# Editing an antibody Fv against a thioredoxin-like fold protein

The target is a thioredoxin-like fold domain-containing protein from Hyphomicrobiales: MCAALLLAGAIGSARAAELLYVHDTGCPYCRAFDEQVRPAYGKTPEGRRAPLRQVEFRSTDLAAFALKRPVRYTPTFILVEGGTEIGRIEGFPGDEFFWSRLGQLLESVP

The starting binder is an antibody Fv: VH: EVQLQQSGAEVVRSGASVKLSCTASGFDISDYYMHWVKQRPEKGLEWIGWIIGGGQTYYVPKFQGKATMTADTSSNTAYLQLSSLTSEDTAVYYCNAEYHSSDDWIDYWGQGTLVTVSA VL: DIVMTQSQKFMSTSVGDRVSITCKASQNIKNWLAWYQQKPGQSPKLMIYSASKRYTGVPDRFTGSGSGTDFTLTISNMQSEDLADYFCQQFYNFPITFGAGTKLELK

Modelled complex:
Amino acid sequence: MCAALLLAGAIGSARAAELLYVHDTGCPYCRAFDEQVRPAYGKTPEGRRAPLRQVEFRSTDLAAFALKRPVRYTPTFILVEGGTEIGRIEGFPGDEFFWSRLGQLLESVP
Amino acid sequence: EVQLQQSGAEVVRSGASVKLSCTASGFDISDYYMHWVKQRPEKGLEWIGWIIGGGQTYYVPKFQGKATMTADTSSNTAYLQLSSLTSEDTAVYYCNAEYHSSDDWIDYWGQGTLVTVSA
Amino acid sequence: DIVMTQSQKFMSTSVGDRVSITCKASQNIKNWLAWYQQKPGQSPKLMIYSASKRYTGVPDRFTGSGSGTDFTLTISNMQSEDLADYFCQQFYNFPITFGAGTKLELK
């Protein structure tokens, strides 16, 4: 029956992209992001394509993801697809830098 | 003891290049935002940019092409290279390491390196 | 770029005085401001971050206040070791920028 092959194909194509936001309380660059970008992030095409998921620095929550390297400072933004790191933005020197880098990372996601 | 030790004063000719070093002891530079700051008496402090992690950099636009920041984690040393020197580049250059966590706010400065550009 | 203005380049003071140094931002920077102290021949030393929080080891006679565009560093009971240049710095938006400084001098 062709239905089993189509079902397997459909299951294999369902992946969600996420942007992991590695955060620490008291980090001024995290505060900058939280004030300049985060309030509108989910309303952007980028934010709808890669929803933001906050993860606390040094928490065990990062162990669920296949990262290319450890996170050593905050903020760190990690684009994941199916739990595997595609790329990252390290630091937050302002909203224009953030949007430009995120756009570049999203171009590499099929 | 925690320290950022910068290389000694430089006297260099106009048009040349110079490479300044900033070596950390007591901590690993790959865990910090490593900033470079230029200071001239009449112009005050100017932020050049930062280098972090695996060598990702940000430069203030006026310093793009002028400044090149690199780091060597095996020697725990950050570098600032200045190219095509002019009299406007005569200044003291500081390296600065910063680290933030919920319990810590860390801000370490090197002693500064005087660069003097001669005609 | 956000311009940080310290309108007083020099301030004359005496030991024991209460001194207030002002800094004005060219736009609203909320509380994203730091104060640095610099003595001759030395690197900058962080005194206050987030407009009002004292850095480790800073005496409680140093107080930061203000938000938005107008900020003040106050030194109560001025001591001779407090004679220095004082710079404000914003980190609300990039590039990071500094005020030109206010130098405290003895009368």

The site runs from Pro28, Tyr29, Arg31 and Glu35 on a target helix across two neighbouring stretches, Arg72 to Thr74 and Glu90 to Pro93. It offers aromatic and proline rings, exposed backbone and several charges.

Binder residues always carry VH or VL, and unprefixed residues are the target's. Numbering is sequential along each chain. All structures and outcomes here are computed, and none has been measured.

## Design 1: VH Ile52Leu and VH Gln56Ser

With VH Ile52Leu and VH Gln56Ser in place, the binder is predicted to outperform the starting design. In CDR-H2, the leucine rests against Tyr73 and Glu90 as the isoleucine did. The serine only grazes Glu90, giving up the glutamine's packing and hydrogen bond, while the VH Ser30 backbone gains a bond to Tyr73. Moving the branch point of VH residue 52 may help the loops settle around that ring. This becomes the running best.

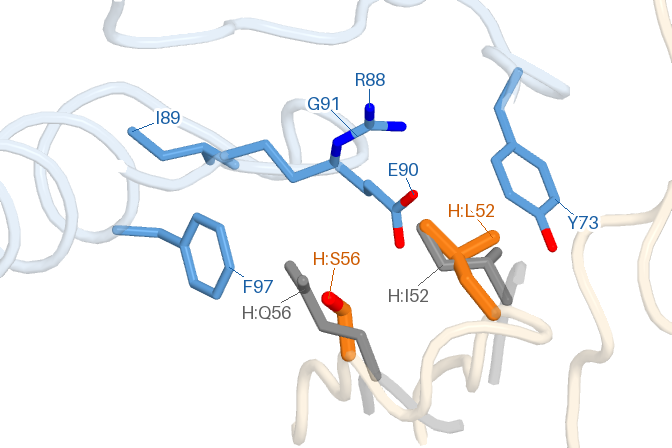
VH Ile52Leu and VH Gln56Ser near Tyr73 and Glu90, with old side chains gray, new ones orange and target residues blue. The close-ups each come from a single predicted structure, whose polar contacts are dashed; the text counts only contacts that most of the models share.

## Design 2: VH Gly53Arg and VL Trp32His

Predicted binding deteriorates after VH Gly53Arg and VL Trp32His. The arginine keeps the backbone bond to Tyr73 and adds packing and a salt bridge to Glu90, but sits near Arg69 and Arg72. In CDR-L1, the smaller histidine holds Arg31 but loses Pro28, and the VL Lys30 salt bridge to Glu35 disappears. Repulsion and lost contacts plausibly outweigh the gains, and both edits are dropped.

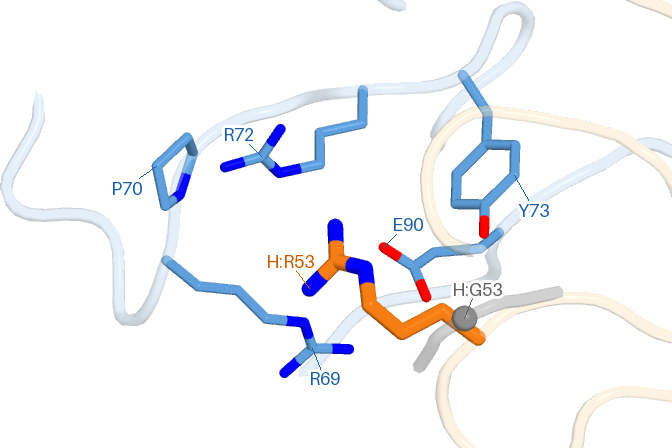
VH Gly53Arg among target Arg69, Arg72, Tyr73 and Glu90.

## Design 3: VH Leu52Phe and VH His100Gly

Carrying VH Leu52Phe and VH His100Gly, the binder is severely impaired in predicted binding relative to the running best. It cannot be placed reliably, so only the old contacts guide us. Phenylalanine may be too bulky against Tyr73 and Glu90, while glycine removes the CDR-H3 ring that lay on Pro28. Neither edit is kept.

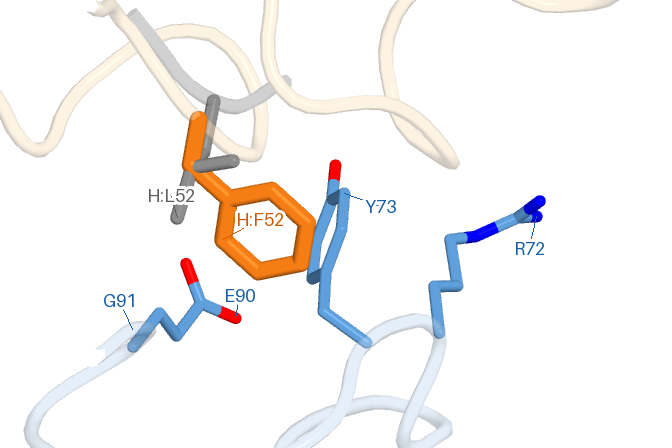
VH Leu52Phe laid onto the earlier design's pose, beside target Tyr73 and Glu90.

## Design 4: VH Trp50His and VL Lys30Tyr

Once VH Trp50His and VL Lys30Tyr are in the sequence, affinity is expected to be far lower. No trustworthy complex emerges. In the running best, the tryptophan spans Tyr29, Phe92 and Pro93, a hydrophobic patch that histidine probably cannot cover, and the lysine pairs with Glu35 through a charge that tyrosine lacks. The pair is discarded.

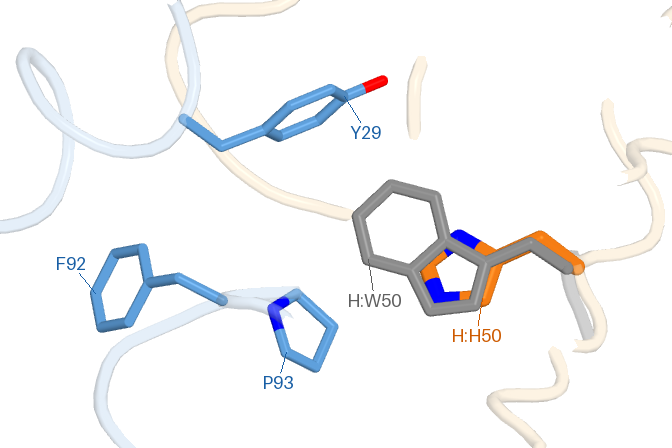
VH Trp50His with target Tyr29, Phe92 and Pro93.

## Design 5: VH Tyr32Phe and VL Phe91Leu

For VH Tyr32Phe and VL Phe91Leu, computed binding is higher. VH residue 32 only brushes Tyr73, with or without its hydroxyl. In CDR-L3, VL residue 91 trades packing against Pro28 for a backbone hydrogen bond to Arg31, and VH His100 now reaches Cys27 and Tyr29. The smaller leucine may let neighbouring loops seat better, though the edits' effects cannot be separated. Both carry forward.

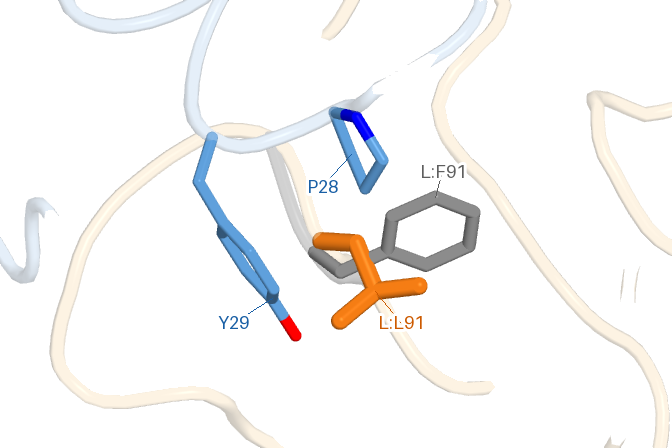
VL Phe91Leu beside target Pro28 and Tyr29.

## Design 6: VH Asp31Pro and VH Phe32Leu

With VH Asp31Pro and VH Phe32Leu in place, the binder is predicted to fall far below the running best. Proline removes the salt bridge to Arg72, and the leucine makes no lasting contact. VH Trp50, VH Glu98 and VH His100 all stop packing against Tyr29, although VH His35 gains a hydrogen bond to it. Beyond the lost charge, a reshaped CDR-H1 may disturb the wider interface. The running best stands.

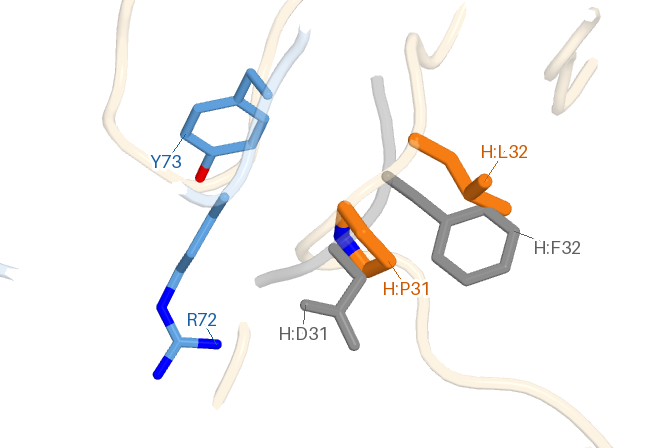
VH Asp31Pro and VH Phe32Leu near target Arg72 and Tyr73.

## Design 7: VL Tyr92Thr and VL Phe94Met

Modelled binding remains comparable after VL Tyr92Thr and VL Phe94Met. The threonine touches Pro28 in place of the tyrosine's packing and hydrogen bonds at Arg31 and Glu35. The methionine keeps Tyr29 and Pro93 but releases Phe92 and Gly94. Hydrogen bonds from VH Ser56 and VL Leu91 also go, so the contacts do not explain the tie. Neither edit is adopted.

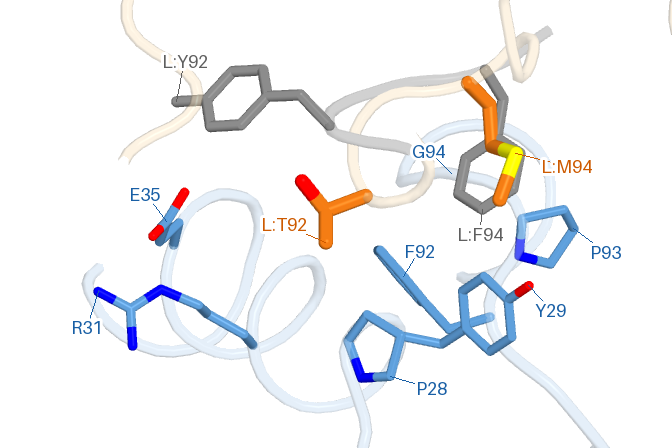
VL Tyr92Thr and VL Phe94Met with target Pro28, Tyr29, Arg31, Glu35 and Pro93.

## Design 8: VL Phe94Gln and VL Ile96Leu

Carrying VL Phe94Gln and VL Ile96Leu, the binder improves on the running best in predicted binding. The glutamine stays against Tyr29 and replaces packing along Phe92 to Gly94 with a hydrogen bond to the Phe92 backbone. The leucine presses on Tyr29, which the isoleucine hardly reached, and Tyr29 switches its hydrogen bond from VH Glu98 to VH His35. An amide for the exposed backbone and a closer aliphatic neighbour for the ring seem a good match. This is the new running best.

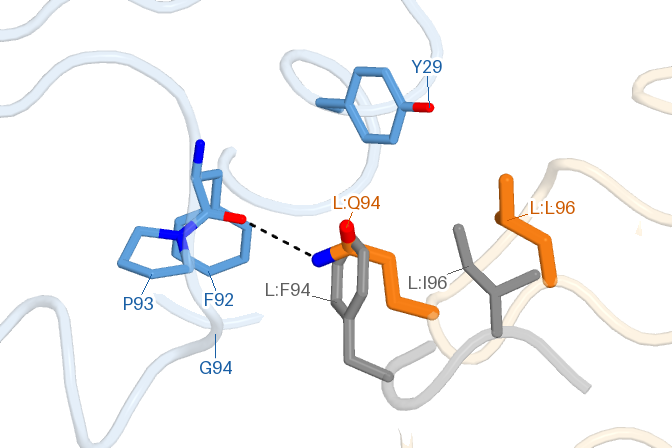
VL Phe94Gln and VL Ile96Leu beside target Tyr29, Phe92, Pro93 and Gly94.

## Design 9: VH Asp28Thr and VL Lys30Asp

Once VH Asp28Thr and VL Lys30Asp are in the sequence, expected affinity is lower. Neither new residue holds a target contact. VH Asp28 by now only skims Arg72, so the clearer loss is the lysine's salt bridge to Glu35, but either edit could be responsible. Both are dropped.

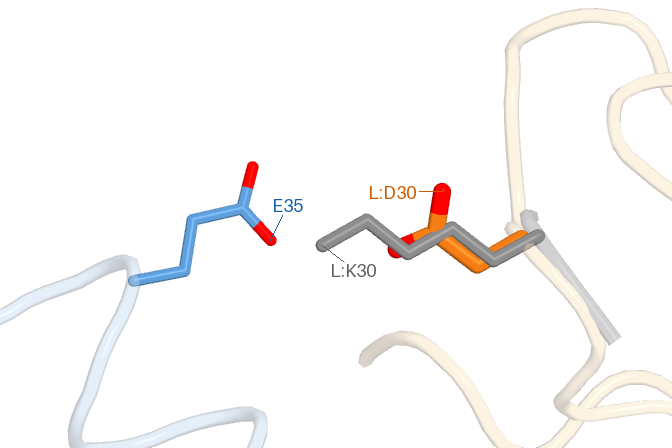
VL Lys30Asp and target Glu35.

## Design 10: VH Tyr99Arg and VL Lys30Asp

For VH Tyr99Arg and VL Lys30Asp, predicted binding holds about steady. The arginine loses the tyrosine's hydrogen bond to Arg58, the Glu35 salt bridge goes again, and VL Gln94 and VL Leu96 come off Tyr29. VH Glu98 regains its bond to Tyr29, but it does so in design 9 too, leaving the tie unexplained. The salt bridge appears dispensable in this combination. The running best is unchanged.

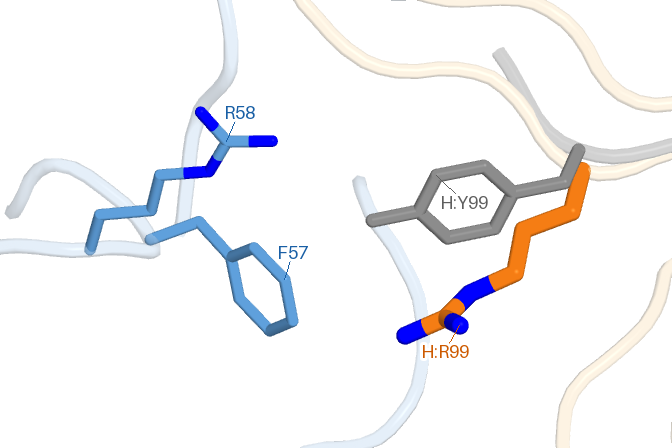
VH Tyr99Arg near target Phe57 and Arg58.

## Design 11: VH Tyr33Thr and VH Ser56Gly

With VH Tyr33Thr and VH Ser56Gly in place, the binder is predicted to underperform the running best by a wide margin. Its placement is uncertain. The tyrosine lay against Tyr29 and bonded to the Thr74 backbone, a reach threonine is unlikely to match. Glycine also removes the serine side chain, which in the running best bonds to the Glu90 backbone. Neither edit survives.

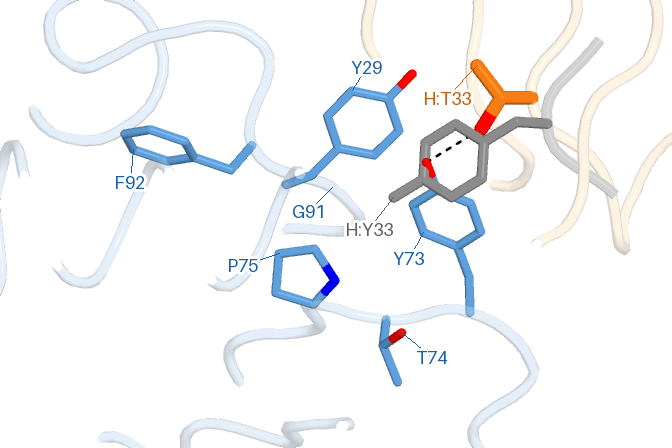
VH Tyr33Thr with target Tyr29, Tyr73, Thr74 and Gly91.

## Design 12: VH Phe32Leu and VH Ser102Gly

Computed binding deteriorates after VH Phe32Leu and VH Ser102Gly. The contacts hardly say why: VH residue 32 still grazes Tyr73, and VH residue 102 keeps its backbone bond to Asp24. Losing a ring and introducing glycine might loosen the loops themselves. The edits are set aside.

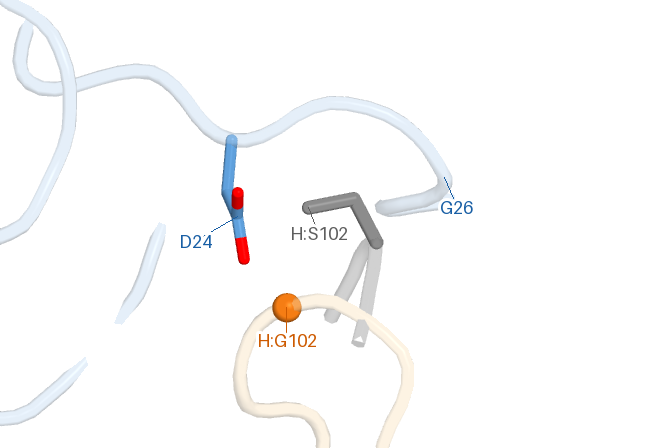
VH Ser102Gly beside target Asp24 and Gly26.

## Design 13: VH Asp31Ile and VH Leu52Ser

Carrying VH Asp31Ile and VH Leu52Ser, the binder is predicted to bind far more weakly than the running best. There is no dependable pose to inspect. Isoleucine cannot form the salt bridge to Arg72, and serine is probably too small to replace leucine against Tyr73 and Glu90. Both are discarded.

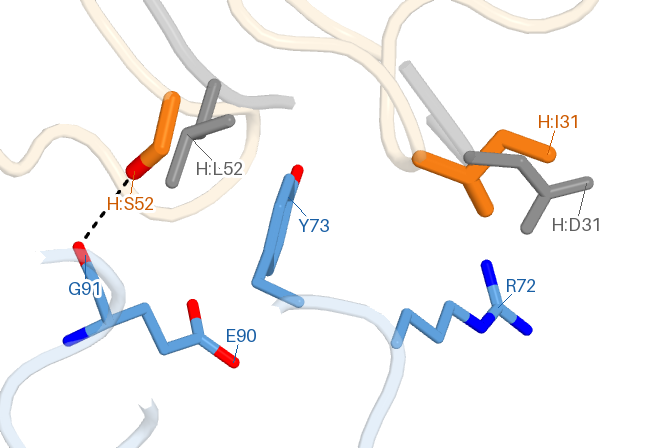
VH Asp31Ile and VH Leu52Ser with target Arg72, Tyr73 and Glu90.

## Design 14: VH Ser30Leu and VH Leu52Ser

Once VH Ser30Leu and VH Leu52Ser are in the sequence, modelled affinity is much lower. VH residue 30 loses its backbone bond to Tyr73, and VH Ser52 swaps the leucine's packing for a hydrogen bond to the Glu90 backbone. New contacts from VH Tyr33 and VH Gly54 apparently cannot make up for the original fit around Tyr73. The running best stays.

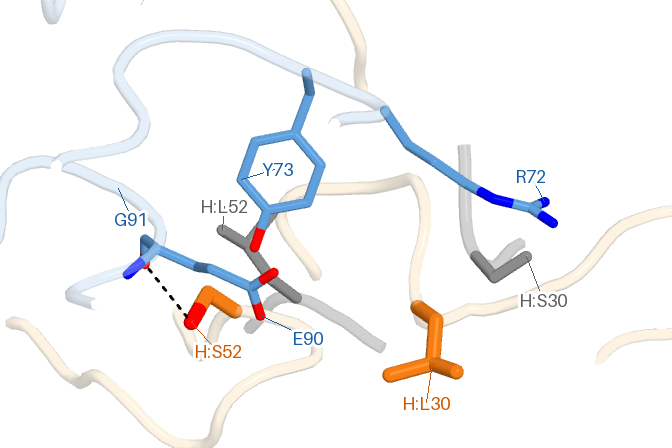
VH Ser30Leu and VH Leu52Ser near target Tyr73, Glu90 and Gly91.

## Design 15: VH Leu52Ile and VL Leu96Ile

For VH Leu52Ile and VL Leu96Ile, both returns to starting residues, predicted binding is lower. VH Ile52 still meets Tyr73 and Glu90, but VL Ile96 scarcely reaches Tyr29, and the VL Lys30 salt bridge is lost. Since these side chains are isomers, branching likely matters at one or both positions. The leucines are retained.

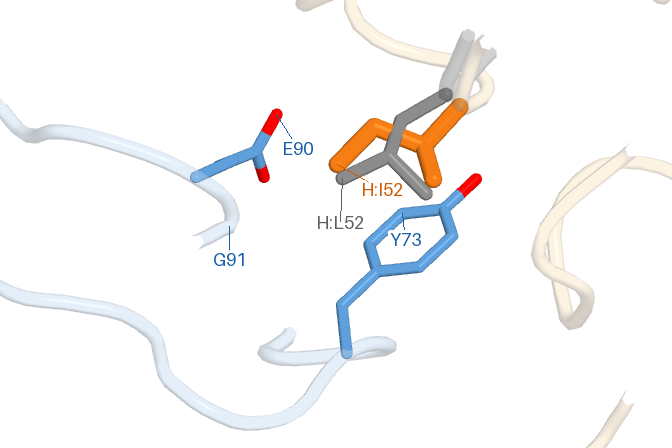
VH Leu52Ile beside target Tyr73, Glu90 and Gly91.

## The overall best and what the target wants

Design 8 is the overall best, with a confidently modelled interface and predicted binding far above the start. It carries VH Tyr32Phe, VH Ile52Leu, VH Gln56Ser, VL Phe91Leu, VL Phe94Gln and VL Ile96Leu.

Its sequence is: VH: EVQLQQSGAEVVRSGASVKLSCTASGFDISDFYMHWVKQRPEKGLEWIGWILGGGSTYYVPKFQGKATMTADTSSNTAYLQLSSLTSEDTAVYYCNAEYHSSDDWIDYWGQGTLVTVSA VL: DIVMTQSQKFMSTSVGDRVSITCKASQNIKNWLAWYQQKPGQSPKLMIYSASKRYTGVPDRFTGSGSGTDFTLTISNMQSEDLADYFCQQLYNQPLTFGAGTKLELK

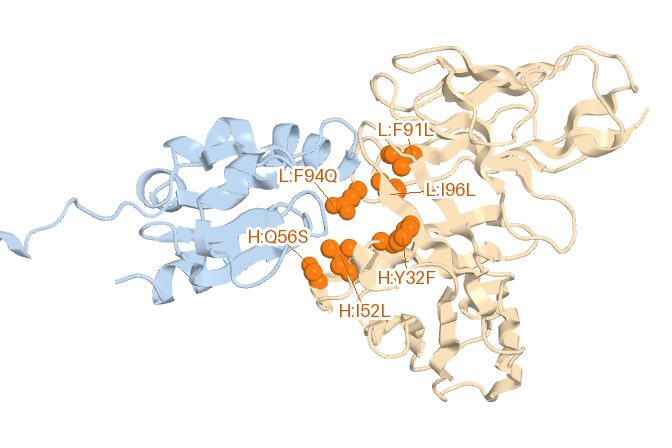
The whole final complex, with the target pale blue, the binder pale orange and side chains that differ from the start as orange spheres.

Because every edit comes paired, preferences at single positions are inferences. The predictions favor enclosing Tyr29 with large aromatics at VH 33 and VH 50 and leucine at VL 96, while VH His100, VL Trp32 and VL Leu91 cover Pro28. They favor leucine at VH 52 against Tyr73 and Glu90, an acid at VH 31 facing Arg72, and polar groups that reach exposed target backbone, as VH Tyr33, VH Ser56 and VL Gln94 do. The contacts with Glu35 look more negotiable.

They argue against shrinking the central aromatics, putting serine or phenylalanine at VH 52, bringing positive charge near Arg69 and Arg72, and introducing proline or glycine into the contacting VH loops.